Mutations at the interface of a minibinder and a Clostridium DUF3343 protein

An arginine on an exposed strand was the most distinctive residue of the site chosen on the DUF3343 domain-containing protein of Clostridium intestinale. A 92-residue minibinder was mutated against this site in successive steps, each compared with the best design so far, termed the reference. All structures and effects described here came from computational prediction, and none was confirmed by experiment.

Target sequence: MKIAYIVVFYSNSECLQLFKILKNKEFDISMIATPCTITAGCSRAIEFTENDLDKVIEEIKSNSIRIRNVYKRVINGKSLRYVLVKI

Starting binder: HNNSNKEIRAKIKPKGVTEEGLDRLDNELEKYADEDGEMPEILYVKEDGKEEIFLKFPAKDLSEKERKEVAKELSKAKSIDEIIDVIDERLN

Predicted structure:
């Protein structure tokens, strides 16, 4: 079972803004395409490790970054699950 | 021909969804993973007590009409157990 988190945004500019902040603080993050199960549009999202959830949420709030949602991604064998995280 | 989307997609409004229930649904859906690596996908959302599940999984052995019928039946399910029951009855 593999667990990660993804942050989904209203715009790619907000994604890039948060990505730069987190990268400068040396978070282990990746920029990914937003999964199509979550949205029909072509947008970018930020993937980060399970252990960094609280710290990433704190950065989002302290920098006043507008986000759409955060999802927990679980890969369990050959099935993939996204769960909305209540912030 | 463009028939790459032989899949079922359903929006479901169940109640009483648990982590154990979602694990059971994951396990049931693994049976329908495409040999080319297409994974079944579950999106679970709970906001203000309102629960929704969005499903996407391969169903290559069914016609387009049958896939739509299963999706409609899935949309009426009220629990994880009912979702699994529909899948078992219609795809086995």
């Amino acid at each position: 079972m593999k667990i990660a988190y993804i942050v989904v945004f209203y715009s790619n500019s907000e994604c890039l803004q948060l990505f730069k902040i987190l990268k400068n603080k040396e978070f282990d993050i990746s920029m990914i395409a937003t999964p199509c199960t979550i949205t029909a549009g072509c947008s970018r999202a930020i993937e980060f490790t399970e252990n960094d959830l609280d710290k990433v949420i704190e950065e989002i709030k302290s920098n006043s970054i507008r986000i759409r949602n955060v999802y927990k991604r679980v890969i369990n064998g050959k099935s993939l699950r996204y769960v909305l995280v209540k912030i | 021909h463009n028939n790459s989307n032989k899949e079922i997609r359903a929006k479901i409004k169940p109640k009483g969804v648990t982590e154990e229930g979602l694990d059971r649904l994951d396990n049931e859906l693994e049976k329908y993973a495409d040999e080319d690596g297409e994974m079944p996908e579950i999106l679970y959302v709970k906001e203000d007590g309102k629960e929704e599940i969005f499903l996407k999984f391969p169903a290559k052995d069914l016609s387009e009409k049958e896939r739509k019928e299963v999706a409609k039946e899935l949309s009426k399910a009220k629990s994880i157990d009912e979702i699994i029951d529909v899948i078992d009855e219609r795809l086995n």

That arginine, R81, initially formed salt bridges with E19, D23 and D26 on the binder's first helix. The binder's second strand paired through its backbone with target L80, Y82 and L84, while binder L43 rested against target T37, I38, Y71 and Y82.

The first step combined L43M and K56L, and predicted binding deteriorated sharply. Binder L43 had occupied the largely hydrophobic patch around target I38 and Y82, whereas K56, on the third strand, only grazed target T37. The variant could not be placed reliably, leaving the responsible mutation unidentified, and the starting design remained the reference.

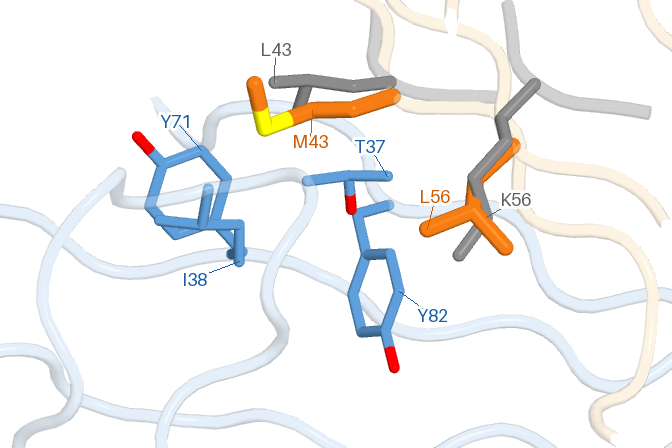
L43M and K56L near target T37, I38, Y71 and Y82, with old side chains in gray, new ones in orange and target residues in blue. The close-ups each come from a single predicted structure, whose polar contacts are dashed; only those that persist from model to model count as bonds in the text.

The E30D and L43F variant was predicted to bind more weakly than the reference and was dropped. The phenylalanine kept the leucine's partners and also reached target P35. On the helix, the shorter D30 gained hydrogen bonds to target S79, while binder D26 lost its own, suggesting that the two carboxylates competed for the serine.

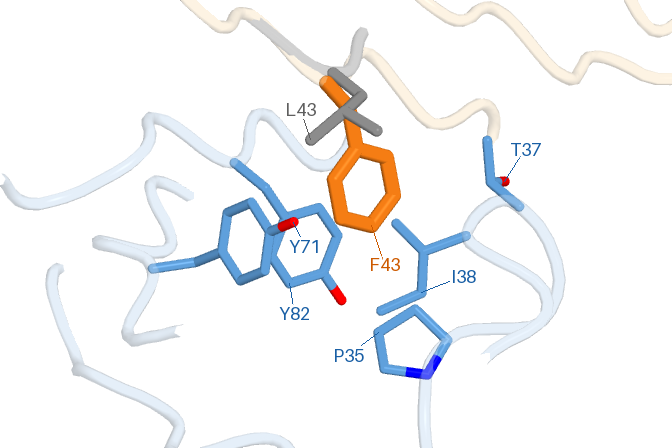
L43F beside target P35, T37, I38, Y71 and Y82.

Once D26P, Y44I and K46N were introduced, the design became a far weaker binder in the model and was discarded. D26 had engaged target S79 and R81, Y44 had lain against target V83, and K46 had hardly met L84. No dependable complex emerged, although proline would remove the carboxylate and probably distort the helix.

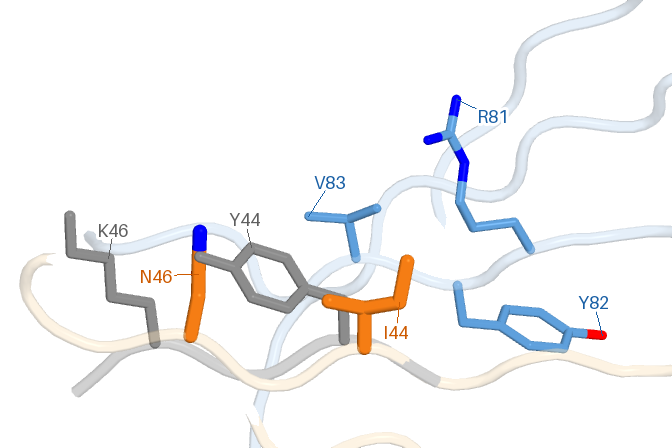
Y44I and K46N near target R81, Y82 and V83.

Together, D26Y, E30T and Y44M strongly disfavored predicted binding and were not retained. The model again found no convincing arrangement. The bulky tyrosine could not reproduce the salt bridge to target R81, and threonine may have been too short to follow E30 along the target's G77 to S79 turn, but neither explanation was tested alone.

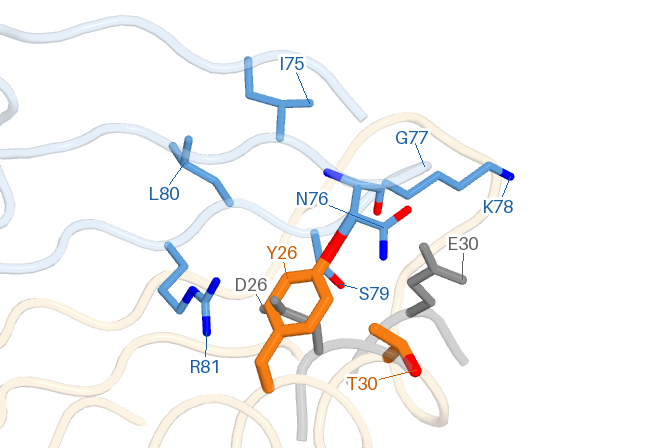
D26Y and E30T beside the target segment from I75 to R81.

For L43F, V45K and E47V, all on the pairing strand, the prediction was a decline in binding. F43 again reached target P35 but this time lost Y71. K45 still lay against target L84, V47 largely withdrew from it, and binder E41 lost its hydrogen bond to target T37. Both phenylalanine variants had thus fallen short, hinting that the patch suited a smaller residue, and the reference stood.

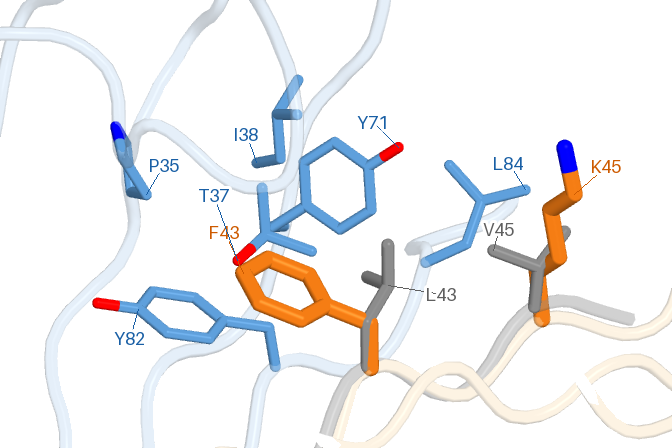
L43F and V45K with target P35, T37, I38, Y71, Y82 and L84.

Against the reference, the D26Q, L43P and V45M variant was expected to bind far more weakly, and it was set aside. No credible complex was available to inspect. Proline at 43 was a plausible cause, since it would strain the pairing strand and give up much of the leucine's reach toward target I38 and Y82.

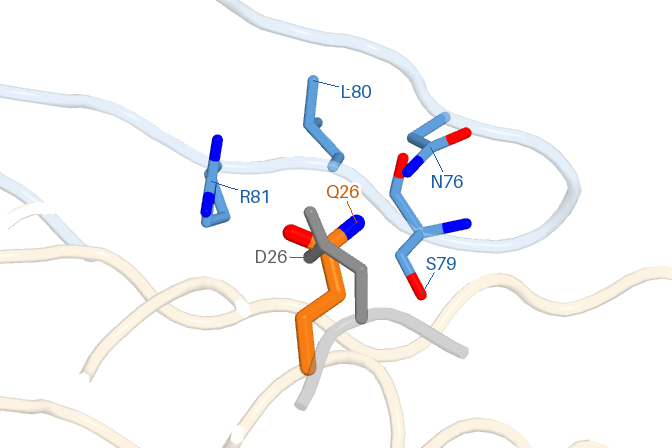
D26Q near target N76, S79, L80 and R81.

With L29V, E30R and A33G in place, the design was neither a tighter nor a weaker binder in the model, so the reference was kept. Position 29 stayed marginal to target S79, and glycine at 33 gave up most of the contact with K78. R30 exchanged a hydrogen bond to the target's K78 backbone for one to N76, suggesting that this helix position did not require a negative charge.

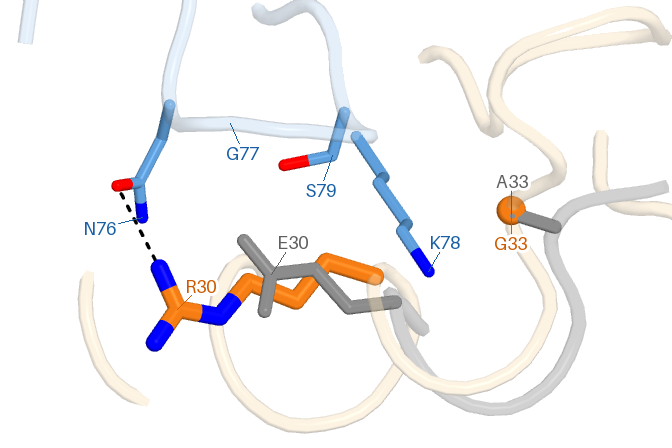
E30R and A33G beside target N76, G77, K78 and S79.

P40A and V45E, at opposite ends of the pairing strand, favored predicted binding, and this variant became the reference. Alanine, which has the amide hydrogen that proline lacks, kept the backbone bond to target L80 and added one to K78. E45 preserved the valine's contact with target L84 while also packing against Y71 and hydrogen bonding to it. Binder N27 gained a hydrogen bond to target N76 as well. Either mutation could have accounted for the improvement.

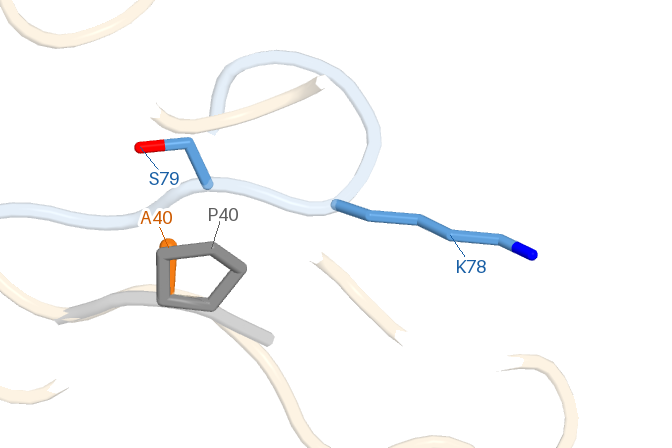
P40A beside target K78 and S79.

The result for D26E and E30D was a steep fall in predicted binding, and neither was kept. Although both preserved charge, the longer E26 retained only the salt bridge to target R81 and lost the hydrogen bond to S79, while the shorter D30 scarcely reached K78. The N27 bond to target N76 also disappeared. Side-chain geometry therefore seemed to matter on this helix beyond charge alone.

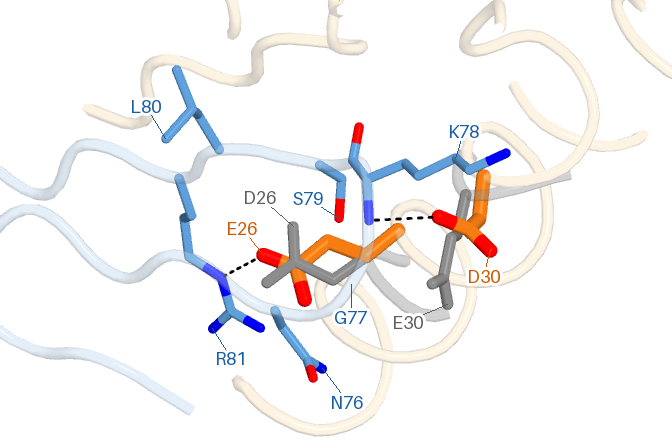
D26E and E30D beside the target segment from N76 to R81.

The D26Q, E30L and I42V variant and the reference were predicted to bind about equally, so the reference stayed. Glutamine replaced the salt bridge with hydrogen bonds to target S79 and R81 and to the backbone of V74 and S79. L30 lay along target G77 to S79, and V42 kept the isoleucine's strand pairing and R81 contact. In this setting, a neutral hydrogen-bonding residue could apparently stand in for D26.

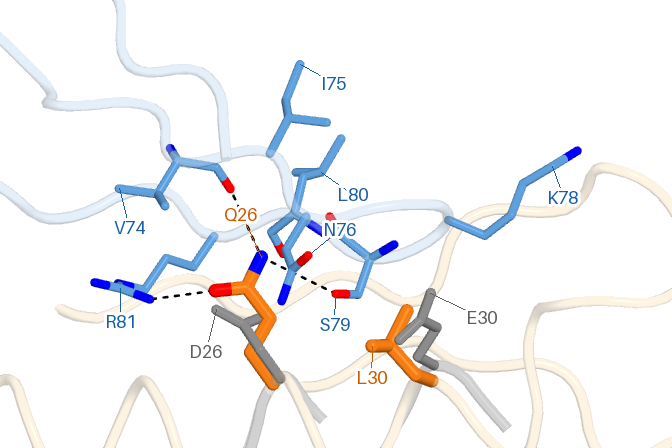
D26Q and E30L with target V74, I75, N76 and K78 to R81.

After N27D, A33V and E38P were introduced, the design became a tighter binder in the model and was adopted as the reference. D27 kept the hydrogen bond to target N76, V33 still rested on K78, and P38 came only lightly against that lysine. The clearer change lay nearby in the binder loop, where the backbones of E35 and G37 gained hydrogen bonds to target K78. Proline and valine may have steadied the loop in a suitable shape, though their contributions were not separated.

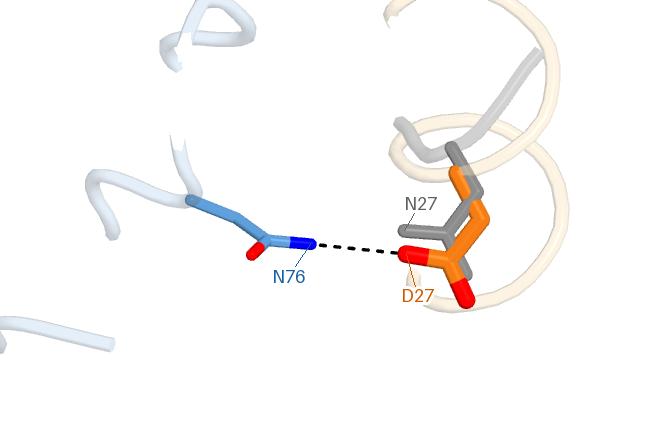
N27D beside target N76.

D26K, L43A and E45P strongly disfavored computed binding and were rejected. No trustworthy complex was obtained, but each mutation had a chemical liability. Lysine brought a positive charge toward target R81, alanine left the patch at I38 and Y82 underfilled, and proline could not hydrogen bond to Y71 as glutamate had.

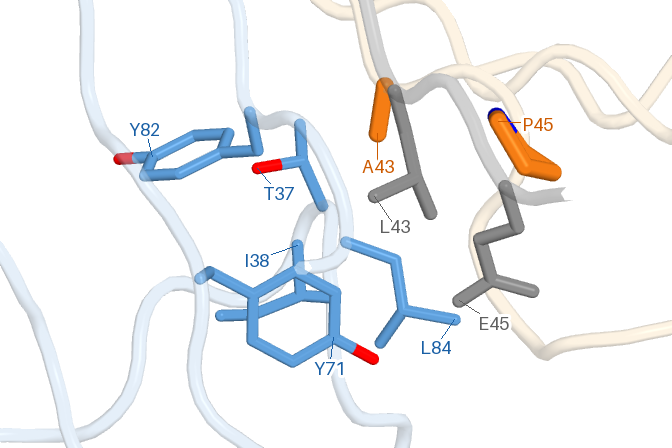
L43A and E45P near target T37, I38, Y71, Y82 and L84.

With Y44R, E47D and F54W, predicted binding deteriorated greatly, leaving the reference unchanged. R44 kept its backbone pairing with target Y82 but lost that with L84, along with the tyrosine's packing on V83. Binder positions 45 and 47 also parted from L84, and W54 on the third strand only brushed T37, where phenylalanine had packed. This end of the paired strands appeared to have peeled apart.

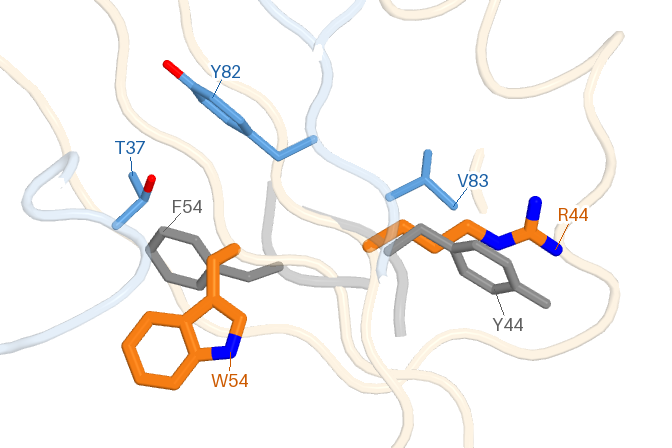
Y44R and F54W near target T37, Y82 and V83.

Relative to the reference, the V33A and E45V variant was predicted to bind more weakly and was not pursued. Both mutations restored starting residues. V45 kept target L84 but lost Y71, and although A33 still touched target K78, the E35 backbone bond to that lysine vanished. Either loss might have explained the decline.

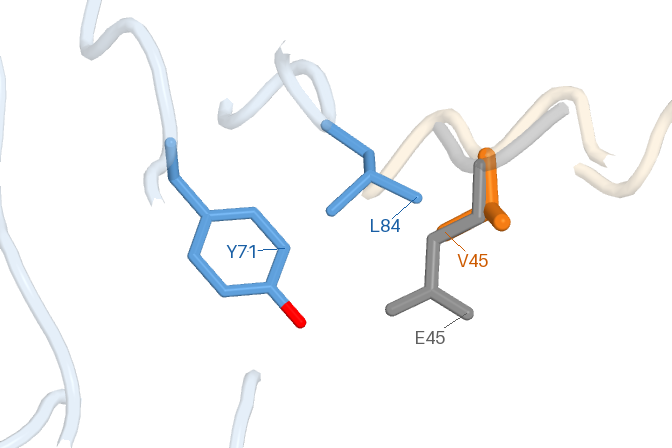
E45V beside target Y71 and L84.

Once E7V and K56H were made, the design became a weaker binder by prediction, and the reference was retained. Position 7, on the first strand, had no consistent target contact in either form, and H56 lost only a glancing approach to target T37. The contacts did not explain this result.

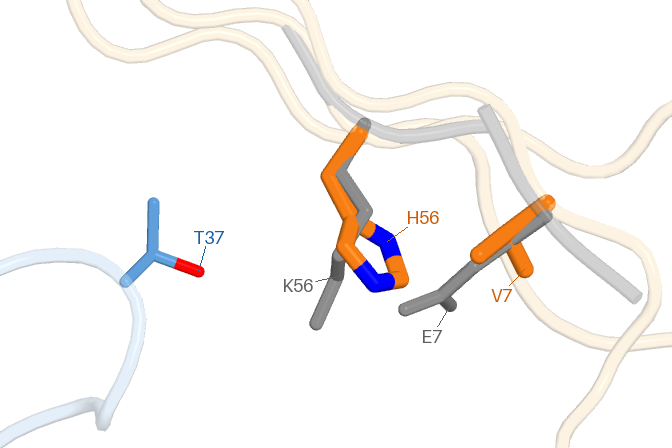
K56H and E7V, shown with target T37.

P38E and E45V likewise disfavored predicted binding and were not carried forward. V45 again lost target Y71, while the return of glutamate at 38 accompanied the loss of the E35 and G37 backbone bonds to target K78. This was consistent with proline organizing the loop and E45 serving the strand, without isolating either.

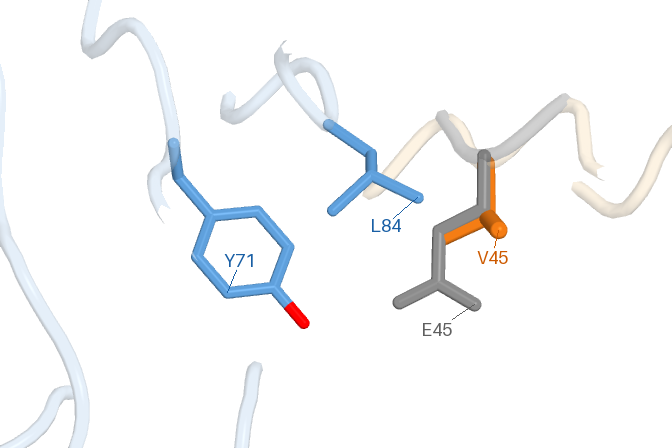
E45V with target Y71 and L84.

For L22M and M39E, the model indicated poorer binding, and the reference held. M22 packed against target R81 as leucine had. E39, at the start of the pairing strand, kept target K78 and L80 but lost S79, and binder E41 slipped off L80. New bonds from binder E30 to the target backbone did not offset this, perhaps because the turn was better covered by a nonpolar side chain.

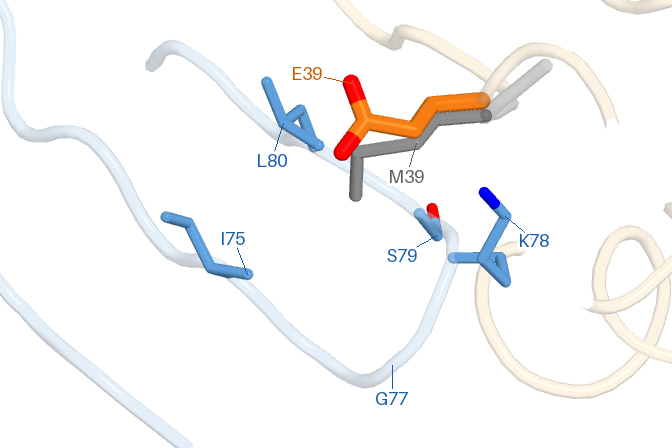
M39E near target I75, G77, K78, S79 and L80.

The best design overall therefore carried P40A and V45E together with N27D, A33V and E38P. Its interface was modelled with confidence, and its predicted binding was far better than that of the starting design.

Final binder: HNNSNKEIRAKIKPKGVTEEGLDRLDDELEKYVDEDGPMAEILYEKEDGKEEIFLKFPAKDLSEKERKEVAKELSKAKSIDEIIDVIDERLN

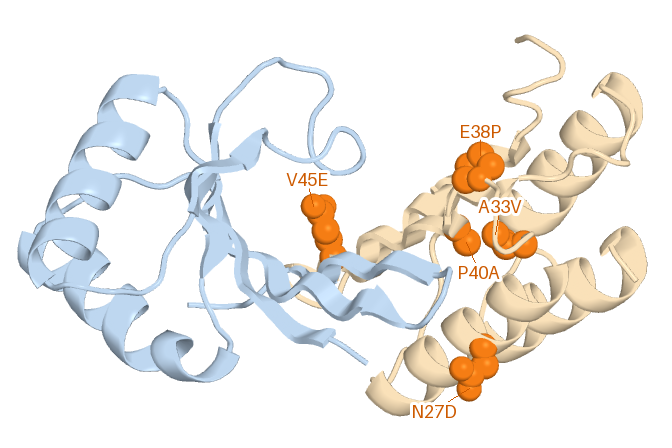
The final complex, with the target in pale blue, the binder in pale orange and side chains that differ from the start as orange spheres.

Taken together, the predictions favored a binder strand paired with the target from K78 to L84, carrying methionine at 39, alanine at 40, leucine at 43 against I38 and Y82, tyrosine at 44 over V83, and glutamate at 45 reaching Y71. On the helix, they favored acidic residues facing target R81, with aspartate at 26, or possibly glutamine, also engaging S79. The preferred loop contained V33 and P38 and offered its backbone to target K78. Position 30 accepted varied chemistry, although both variants with aspartate there fared worse. Designs also scored poorly with proline at 26, 43 or 45, with glutamate, lysine or tyrosine at 26, or with replacements for M39, L43 or Y44. Because every step combined mutations, these preferences remained inferences about individual positions.